User: How does a nanobody hold a site that mixes acidic and basic side chains with hydrophobic patches and exposed backbone? The target is UniProt Q9LMT1.

Target sequence: MLEKESDLTAMEKPNNKHAADSFSSEDLVSPVKKAKKSEEVSGGGEAVAAVGNREAEEDKPSFVSEEKKEFLVEADVAEDKGARHTMEDVWVVLPDASLDFPGTLRCAHFAIYDGHGGRLAAEFAKKHLHLNVLSAGLPRELLDVKVAKKAILEGFRKTDELLLQKSVSGGWQDGATAVCVWILDQKVFVANIGDAKAVLARSSTTNELGNHTEAGNPLKAIVLTREHKAIYPQERSRIQKSGGVISSNGRLQGRLEVSRAFGDRHFKKFGVSATPDIHAFELTERENFMILGCDGLWEVFGPSDAVGFVQKLLKEGLHVSTVSRRLVKEAVKERRCKDNCTAIVIVFKRV

Starting nanobody: QVQLVESGGGLVQAGGSLRLSCAASGSIFSRYAMGWYRQAPGKQRELVAAIYSKGSTRYGDFVKGRFTISRGNAKNTVYLQMNSLSVEDTAVYYCAAEYTVEDSETGFYYTEYYWGQGTQVTVSS

Modelled complex:
């Protein structure tokens, strides 16, 4: 019997997407309208013209028609080796991630790559993934959720392809898991391979936690990612069909616990995949912040625990840079996390 | 619906020992973290011990060294061995667990804490 059922955050819900499929605008293929990205009508029904410019004062003719809830995105990262001699976590914090692909859509990117067997794969992913996603057609002018997801999928594929070529020529055995976020305008895309996790802190309309000691209504901790481990049914099936052996300790070929990662050259033939899970959702007034964390953070913080910790510090008025540092410091110093620990806190502010 | 049932509390002399037990039942998806909190009259609820899914443990500063948390995975059960008890340990001890729950409105999974009813521990001098 597998001991790790509690880590399965996912009950196997292969098609329990009834609510997810139609719930928010991520799977709705918001084919066209700005209805999803705005609950306000710009100046009372300005024309439906494309957003023209920044000069609201000069008043683009009435063709600027959409009201948008403005979000300020503030984020920062903290990291610590923990008890390890090396740091194999790598991170990206790009509140403006346009690079050489300008456009009218806001583009922000955040990622944690948790390296194993060295940091070469994680560093490669940091250098190449976002650029490959942009080059694959990540939308920069007109948001199209299907096109965005396709670009992310292709970016992961291309990054792993190039990494594997480099690994052969360079003799690299390294691998890396990933948890990635792209924010395009007011739509958030979350992609992951492996066991790093993204958690969203979201306001609730119902109070389910009667014993909470916090003042006010606690935030729900929504787990946006599914872990990919060799022992989980979908992942196990792919591995076994590829000839991989999952040992009694739950590791592929006795070595690799994760079933999806960049790199890990010698395990790719046994079904280790760089194909991400991708989810998207619309930012509304309910989404307060996100926490991205490597496995080390989540070894000593449950999702609700981490959300509560961060919420308390934000209510005290602390800047996100201090919040991220205190979260990692708590994990390492007070909770004695032994592994590398990296966290990104992403705060959504209304203006 | 998750239920947590504590047992093992009671009256003990200072210097003595108690072993608390908490059993989880009901429809749950995972045992993300389980542990014990305590609350003395007029005081805030405080962490005593927690055990996480990979076996990492955490203790409140006041109980370090005297208490040991462990998990009986076959029974969805958590134990707290409390040794060298003092009068300051008198409190109601609550089992708590953090589980993943499917949100029927969204289809996403969220986590929340579930709490037991509490078991009284009284340490006499």
């Amino acid at each position: 019997m597998l001991e790790k059922e509690s880590d399965l955050t996912a009950m196997e819900k292969p098609n329990n997407k009834h609510a997810a499929d139609s719930f928010s605008s991520e799977d709705l293929v918001s084919p066209v309208k700005k209805a999803k990205k705005s609950e306000e009508v710009s100046g009372g029904g300005e024309a439906v013209a494309a957003v023209g410019n920044r000069e609201a004062e000069e008043d683009k003719p009435s063709f600027v028609s959409e009201e948008k809830k403005e979000f300020l995105v503030e984020a920062d990262v903290a990291e610590d080796k923990g008890a390890r001699h090396t740091m194999e976590d790598v991170w990206v914090v790009l509140p403006d991630a346009s690079l050489d692909f300008p456009g009218t859509l806001r583009c922000a990117h955040f990622a944690i790559y948790d390296g194993h067997g060295g940091r070469l794969a994680a560093e490669f992913a940091k250098k190449h993934l976002h650029l490959n996603v942009l080059s694959a057609g990540l939308p920069r002018e007109l948001l199209d959720v299907k096109v965005a997801k396709k670009a992310i999928l292709e970016g992961f594929r291309k990054t792993d392809e190039l990494l594997l070529q480099k690994s052969v020529s360079g003799g690299w055995q390294d691998g890396a898991t990933a948890v990635c976020v792209w924010i395009l305008d007011q739509k958030v895309f979350v992609a992951n391979i492996g066991d790093a996790k993204a958690v969203l802190a979201r306001s609730s309309t119902t109070n389910e936690l009667g014993n909470h000691t916090e003042a006010g209504n606690p935030l729900k901790a929504i787990v946006l990612t599914r872990e990919h481990k060799a022992i989980y049914p979908q992942e196990r099936s792919r591995i076994q069909k590829s000839g991989g052996v999952i040992s009694s300790n739950g590791r592929l070929q006795g070595r690799l616990e994760v079933s999806r990662a960049f790199g890990d050259r010698h395990f790719k033939k046994f079904g280790v995949s760089a194909t991400p899970d991708i989810h998207a959702f619309e930012l509304t007034e309910r989404e307060n912040f996100m926490i991205l964390g490597c496995d080390g953070l989540w070894e000593v913080f449950g999702p609700s625990d981490a959300v509560g910790f961060v919420q308390k510090l934000l209510k005290e008025g602390l800047h996100v840079s201090t919040v991220s540092r205190r979260l990692v410091k708590e994990a390492v110093k007070e909770r004695r996390c032994k592994d590398n620990c990296t966290a990104i806190v992403i705060v959504f502010k209304r203006v | 619906q998750v239920q947590l049932v504590e047992s093992g509390g009671g009256l003990v002399q200072a210097g003595g020992s108690l072993r608390l037990s908490c059993a989880a039942s009901g429809s749950i998806f995972s045992r993300y973290a389980m542990g014990w909190y305590r609350q003395a009259p007029g005081k805030q609820r405080e962490l005593v011990a927690a055990i996480y899914s990979k076996g990492s443990t955490r203790y409140g500063d006041f109980v370090k060294g005297r208490f040991t948390i462990s998990r009986g995975n076959a029974k969805n059960t958590v134990y707290l061995q409390m040794n060298s008890l003092s009068v300051e340990d008198t409190a109601v001890y609550y089992c708590a667990a953090e589980y993943t729950v499917e949100d029927s409105e969204t289809g996403f999974y969220y986590t929340e804490y579930y709490w037991g009813q509490g078991t009284q521990v009284t340490v006499s001098s």

Expert: It has to cover nonpolar surface while finding partners for the polar groups it buries. All structures and binding effects here are computed, not measured. Numbering is sequential along each chain, without an antibody scheme. Each trial alters the parent sequence, meaning the best binder so far.

User: The first trial makes F29V, Y52N, S56Y, Y109V and Y110V. How does it bind compared with the parent sequence?

Expert: Binder Y52 lies against target E299, V300 and F301, hydrogen-bonding to the V300 backbone. Binder Y109 pairs backbones with target V223, Y110 rests on target K220 and I222, and binder F29 and S56 make only glancing contact.

Predicted binding is far weaker, with no reliable pose, so the parent stays. Losing aromatic packing may be responsible, but no replacement is isolated.

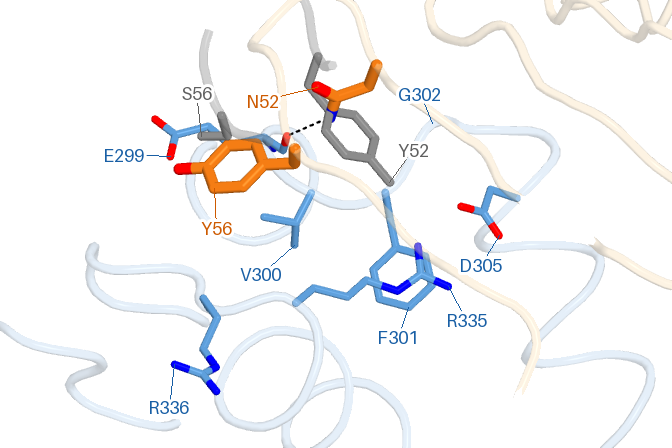
Y52N and S56Y near target E299, V300 and F301, with old side chains gray, new ones orange and target residues blue. Dashes in these pictures mark polar contacts in a single prediction; the text counts only contacts that most of the models share.

User: Would R31S, Y99V, T100E, V101T and T106M strengthen the grip?

Expert: Binder R31 grazes target E3 and T106 rests on target F23; the others lack lasting contacts.

Yes, the predicted grip is far stronger, and this becomes the parent sequence. In a different pose, binder E100 forms a salt bridge with target R226, and M106 lies against target R202 and F281. Charge pairing and packing by CDR3 may both contribute, though the credit belongs to the whole set.

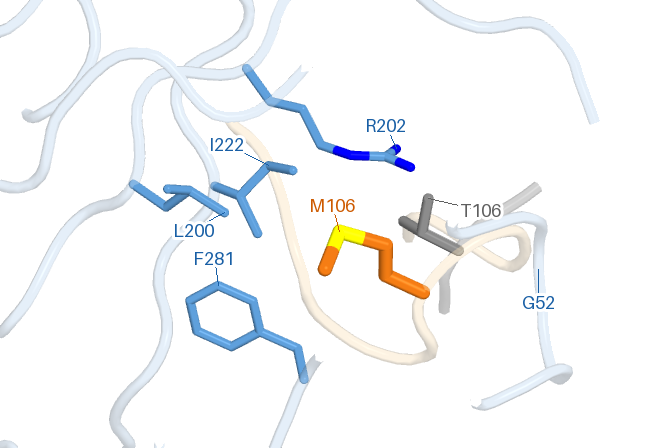
T106M near target R202, I222 and F281, with the old binder overlaid on the new pose.

User: How do S104E and M106R alter recognition?

Expert: Binder S104 has no stable partner, while M106 contacts target R202 and F281.

Predicted recognition worsens, and the pair is dropped. The pose changes, with binder E104 unengaged and R106 near target R202, where repulsion between positive charges is a plausible cost.

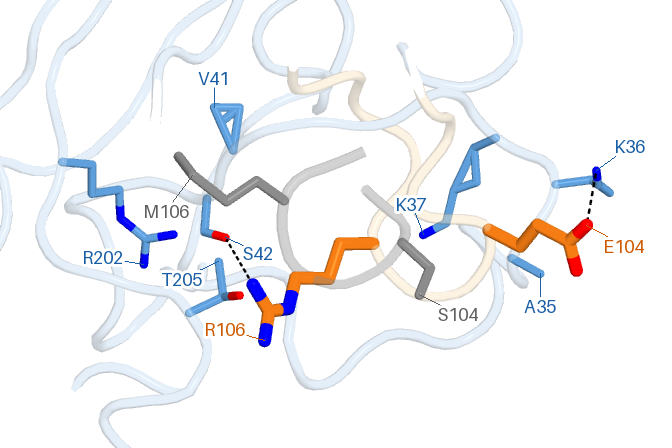
M106R and S104E with target K36, K37, R202 and T205, the old binder overlaid on the new pose.

User: How would S104E, M106Y and Y109H change engagement?

Expert: These replace the same two residues, plus the tyrosine whose backbone pairs with target V223.

Modelled engagement weakens, so the parent stays. Binder E104 and Y106 find no steady partner, and H109 only brushes target I222 and V223. The shifted pose adds contacts elsewhere, but binder E100 loses its bridge to target R226, and T111 its hydrogen bonds to target S304. Disturbing these polar anchors probably outweighs the additions.

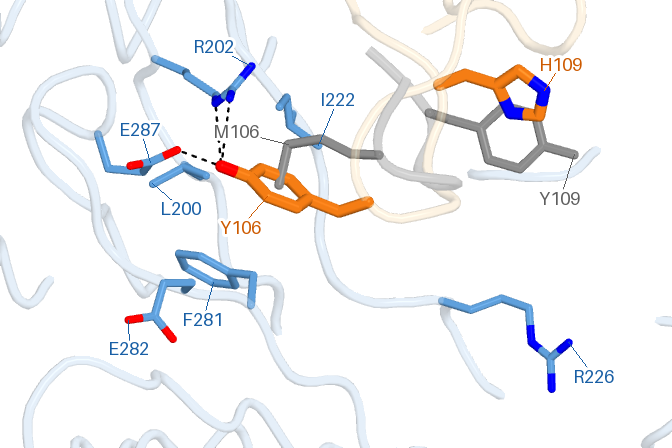
M106Y and Y109H near target R202, I222, R226 and F281.

User: Explain what Y109M does to binding.

Expert: Binder Y109 holds target V223 through its backbone.

Predicted binding is essentially unchanged, and tyrosine stays. Binder M109 keeps that bond and touches target A49, suggesting that the pairing needs no aromatic ring. CDR1 gains contacts as the bridge to target R226 disappears, possibly an even exchange.

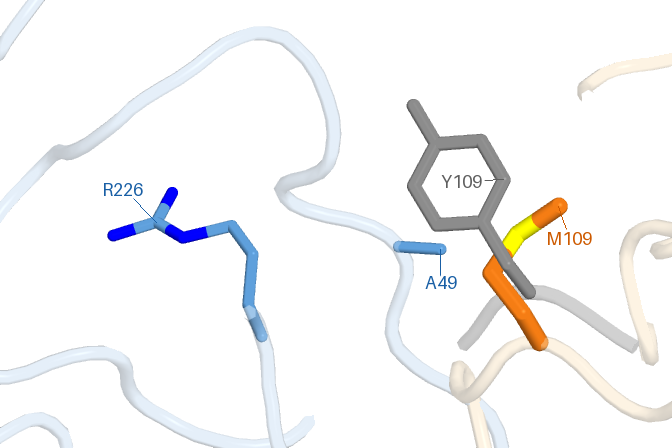
Y109M near target A49 and R226.

User: What is your verdict on M106I: help, hindrance or neither?

Expert: Binder M106 lies against target R202 and F281.

A predicted hindrance, so methionine stays. In a different pose, I106 meets target I222 instead. Hydrophobicity alone seems insufficient here, and isoleucine's shape may fit less well.

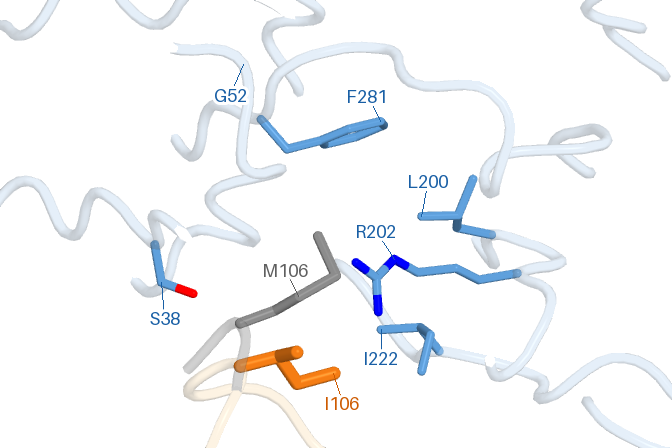
M106I near target L200, R202, I222 and F281.

User: Describe how the F29S, F62S and S104E variant binds relative to the parent.

Expert: These binder positions lie in CDR1, the framework and CDR3, respectively, and none steadily touches the target.

It is predicted to bind more tightly and becomes the parent sequence. The new residues also lack lasting contacts. As the pose shifts, binder M106 gains target I222 and Y113 loses target D305, but the contacts do not clearly explain the improvement.

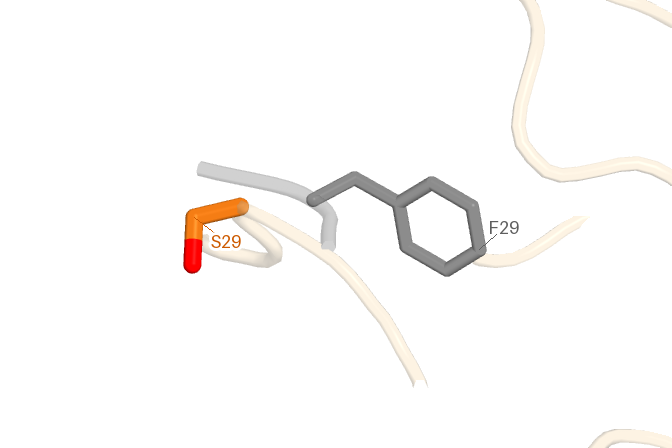
F29S, with no target residue close enough to draw.

User: Would Y109W strengthen the grip?

Expert: Binder Y109 still pairs backbones with target V223.

No, predicted binding stays roughly level, and the parent is retained. Binder W109 preserves the pairing and reaches target K4, E5 and R226. Other contacts form near the target's N-terminus, while binder M106 leaves target I222. Added contacts need not improve a design.

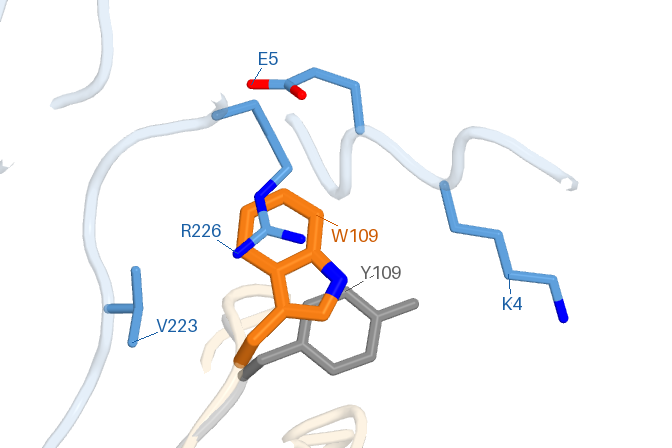
Y109W near target K4, E5, V223 and R226.

User: How do M106T and Y109W together alter recognition?

Expert: Binder M106 covers target L200, R202, I222 and F281, while Y109 bonds to target V223.

Computed recognition is about the same, so neither is adopted. Binder T106 touches target F23 and hydrogen-bonds through its backbone to target S22. Binder W109 keeps its pairing and lies against target N15, V223 and R226. These contacts may offset the lost methionine packing.

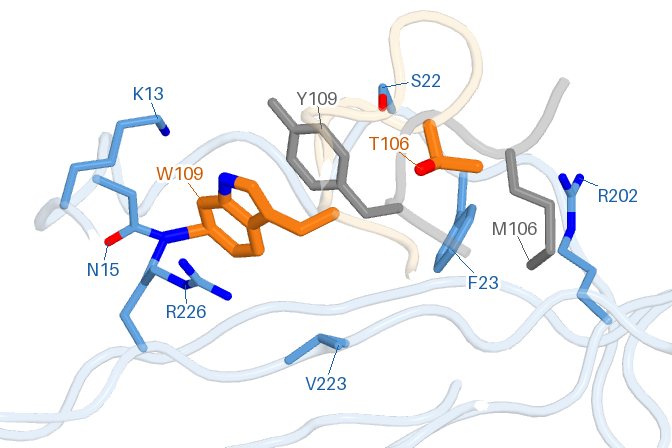
Y109W and M106T near target N15, S22, F23, V223 and R226.

User: How would M106E change engagement?

Expert: It replaces the methionine covering target L200, R202, I222 and F281.

Predicted engagement is largely unchanged, and the parent stays. In a different pose, binder E106 forms a salt bridge with target R202, so charge attraction may substitute for nonpolar contact.

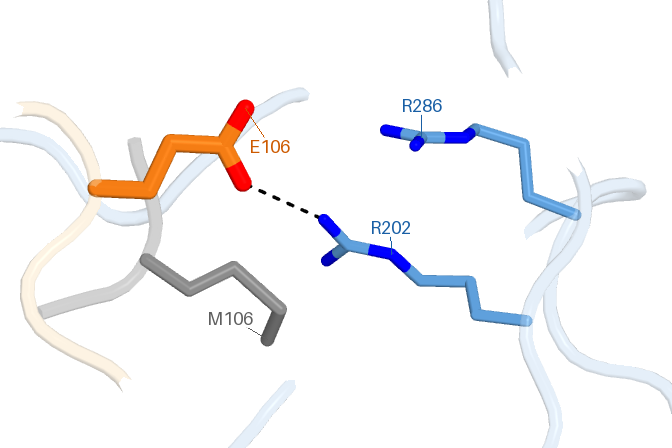
M106E near target R202 and R286, with the old binder overlaid on the new pose.

User: Explain what S29F, M106T and Y109W do to binding.

Expert: Binder S29 has no stable partner, M106 covers the patch around target R202, and Y109 pairs with target V223.

They enhance predicted binding, and all are carried forward. Binder W109 keeps the backbone bond and rests against target V223 and R226, a suitable setting for a broad aromatic ring. Binder T106 just skims target R202 and I222. Only F29 distinguishes this design from the earlier M106T and Y109W variant, so it appears to help in this background. It makes no lasting target contact, and an effect on loop shape is only a possibility.

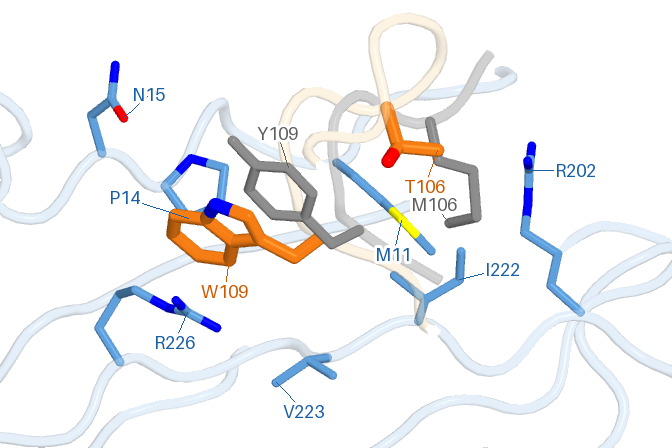
Y109W and M106T near target R202, I222, V223 and R226.

User: Are S62F, G107N and W109Y a help, a hindrance or neither?

Expert: Binder S62 and G107 lack steady contacts, while W109 lies on target V223 and R226.

A hindrance to predicted binding, so the parent stays. Binder Y109 retains only the backbone bond, N107 grazes target H18, and binder F62 remains unengaged. Reduced ring packing or the loss of glycine's flexibility could contribute.

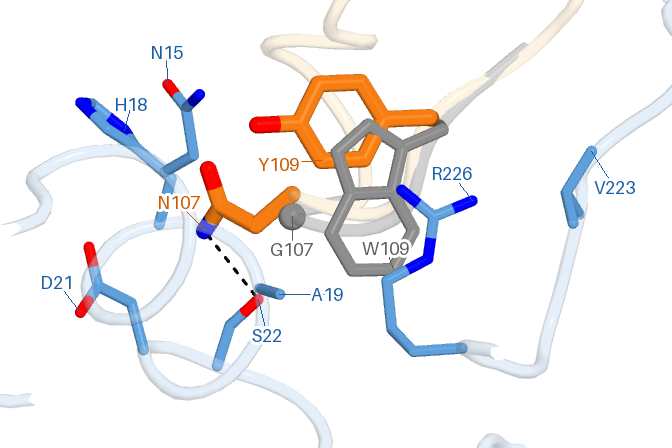
W109Y and G107N near target H18, V223 and R226.

User: Describe how the W109I and T111Q variant binds compared with the parent.

Expert: Binder W109 and T111 pair backbones with target V223 and A221, respectively. The threonine also sits against target P303 and hydrogen-bonds with the backbone and side chain of target S304.

It is predicted to bind far more weakly and is discarded. No dependable pose emerges. Glutamine may be too long for threonine's compact network, although isoleucine could share the blame.

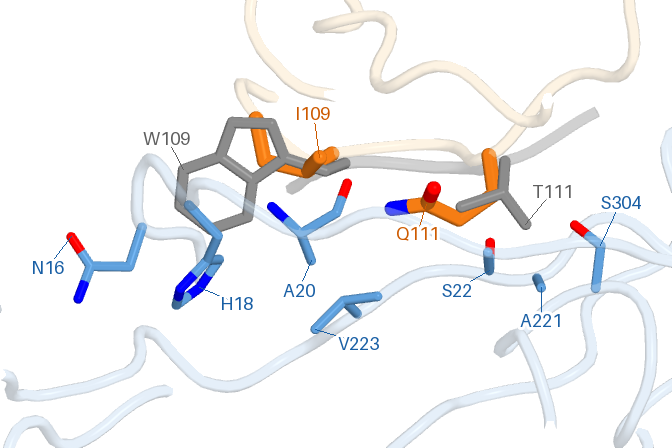
T111Q and W109I near target A221, V223 and S304.

User: Would S53R, S62F and W109Y strengthen the grip?

Expert: Binder S53, in CDR2, and S62 have no lasting partners; W109 contacts target V223 and R226.

No, the predicted grip weakens slightly, and the parent stays. Binder R53 touches target M11 and forms a salt bridge with target E227, but nearby target K197 may repel it. Binder Y109 keeps the backbone bond and contact with target R226, while binder F62 stays unengaged. The individual effects cannot be separated.

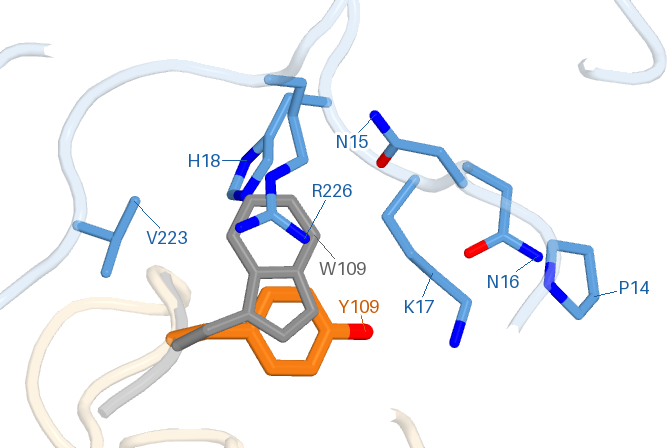
W109Y near target N15, V223 and R226.

User: Which design is best overall, and what does this target want?

Expert: The best carries R31S, F62S, Y99V, T100E, V101T, S104E and Y109W, with F29 and T106 restored. Its interface is confidently modelled, and predicted binding is far better than at the start.

Final sequence: QVQLVESGGGLVQAGGSLRLSCAASGSIFSSYAMGWYRQAPGKQRELVAAIYSKGSTRYGDSVKGRFTISRGNAKNTVYLQMNSLSVEDTAVYYCAAEVETEDEETGFWYTEYYWGQGTQVTVSS

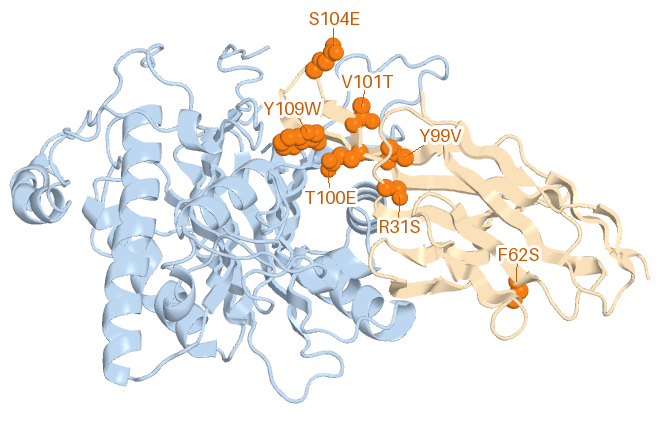
The final complex, with the target pale blue, the binder pale orange and side chains that differ from the start as orange spheres.

The predictions favor a CDR3 that pairs its backbone with target A221 and V223, using a small hydroxyl-bearing T111 beside target S304 and, in this background, tryptophan at 109. Binder E98 also hydrogen-bonds to target S304. Aromatics supply packing: binder Y32 on target P303, Y52 on target V300 and F301, F108 on target I222 and L224, and Y110 on target K220. Acidic binder E100, D103 and E105 meet target R226, K220 and the R202 and R286 pair, respectively. Most of these positions are not tested individually.

At binder 106, the predictions accommodate methionine, threonine or glutamate, and disfavor isoleucine and the combinations containing arginine or tyrosine. They argue most strongly against the sets that remove Y52 and Y110 or replace W109 and T111 together.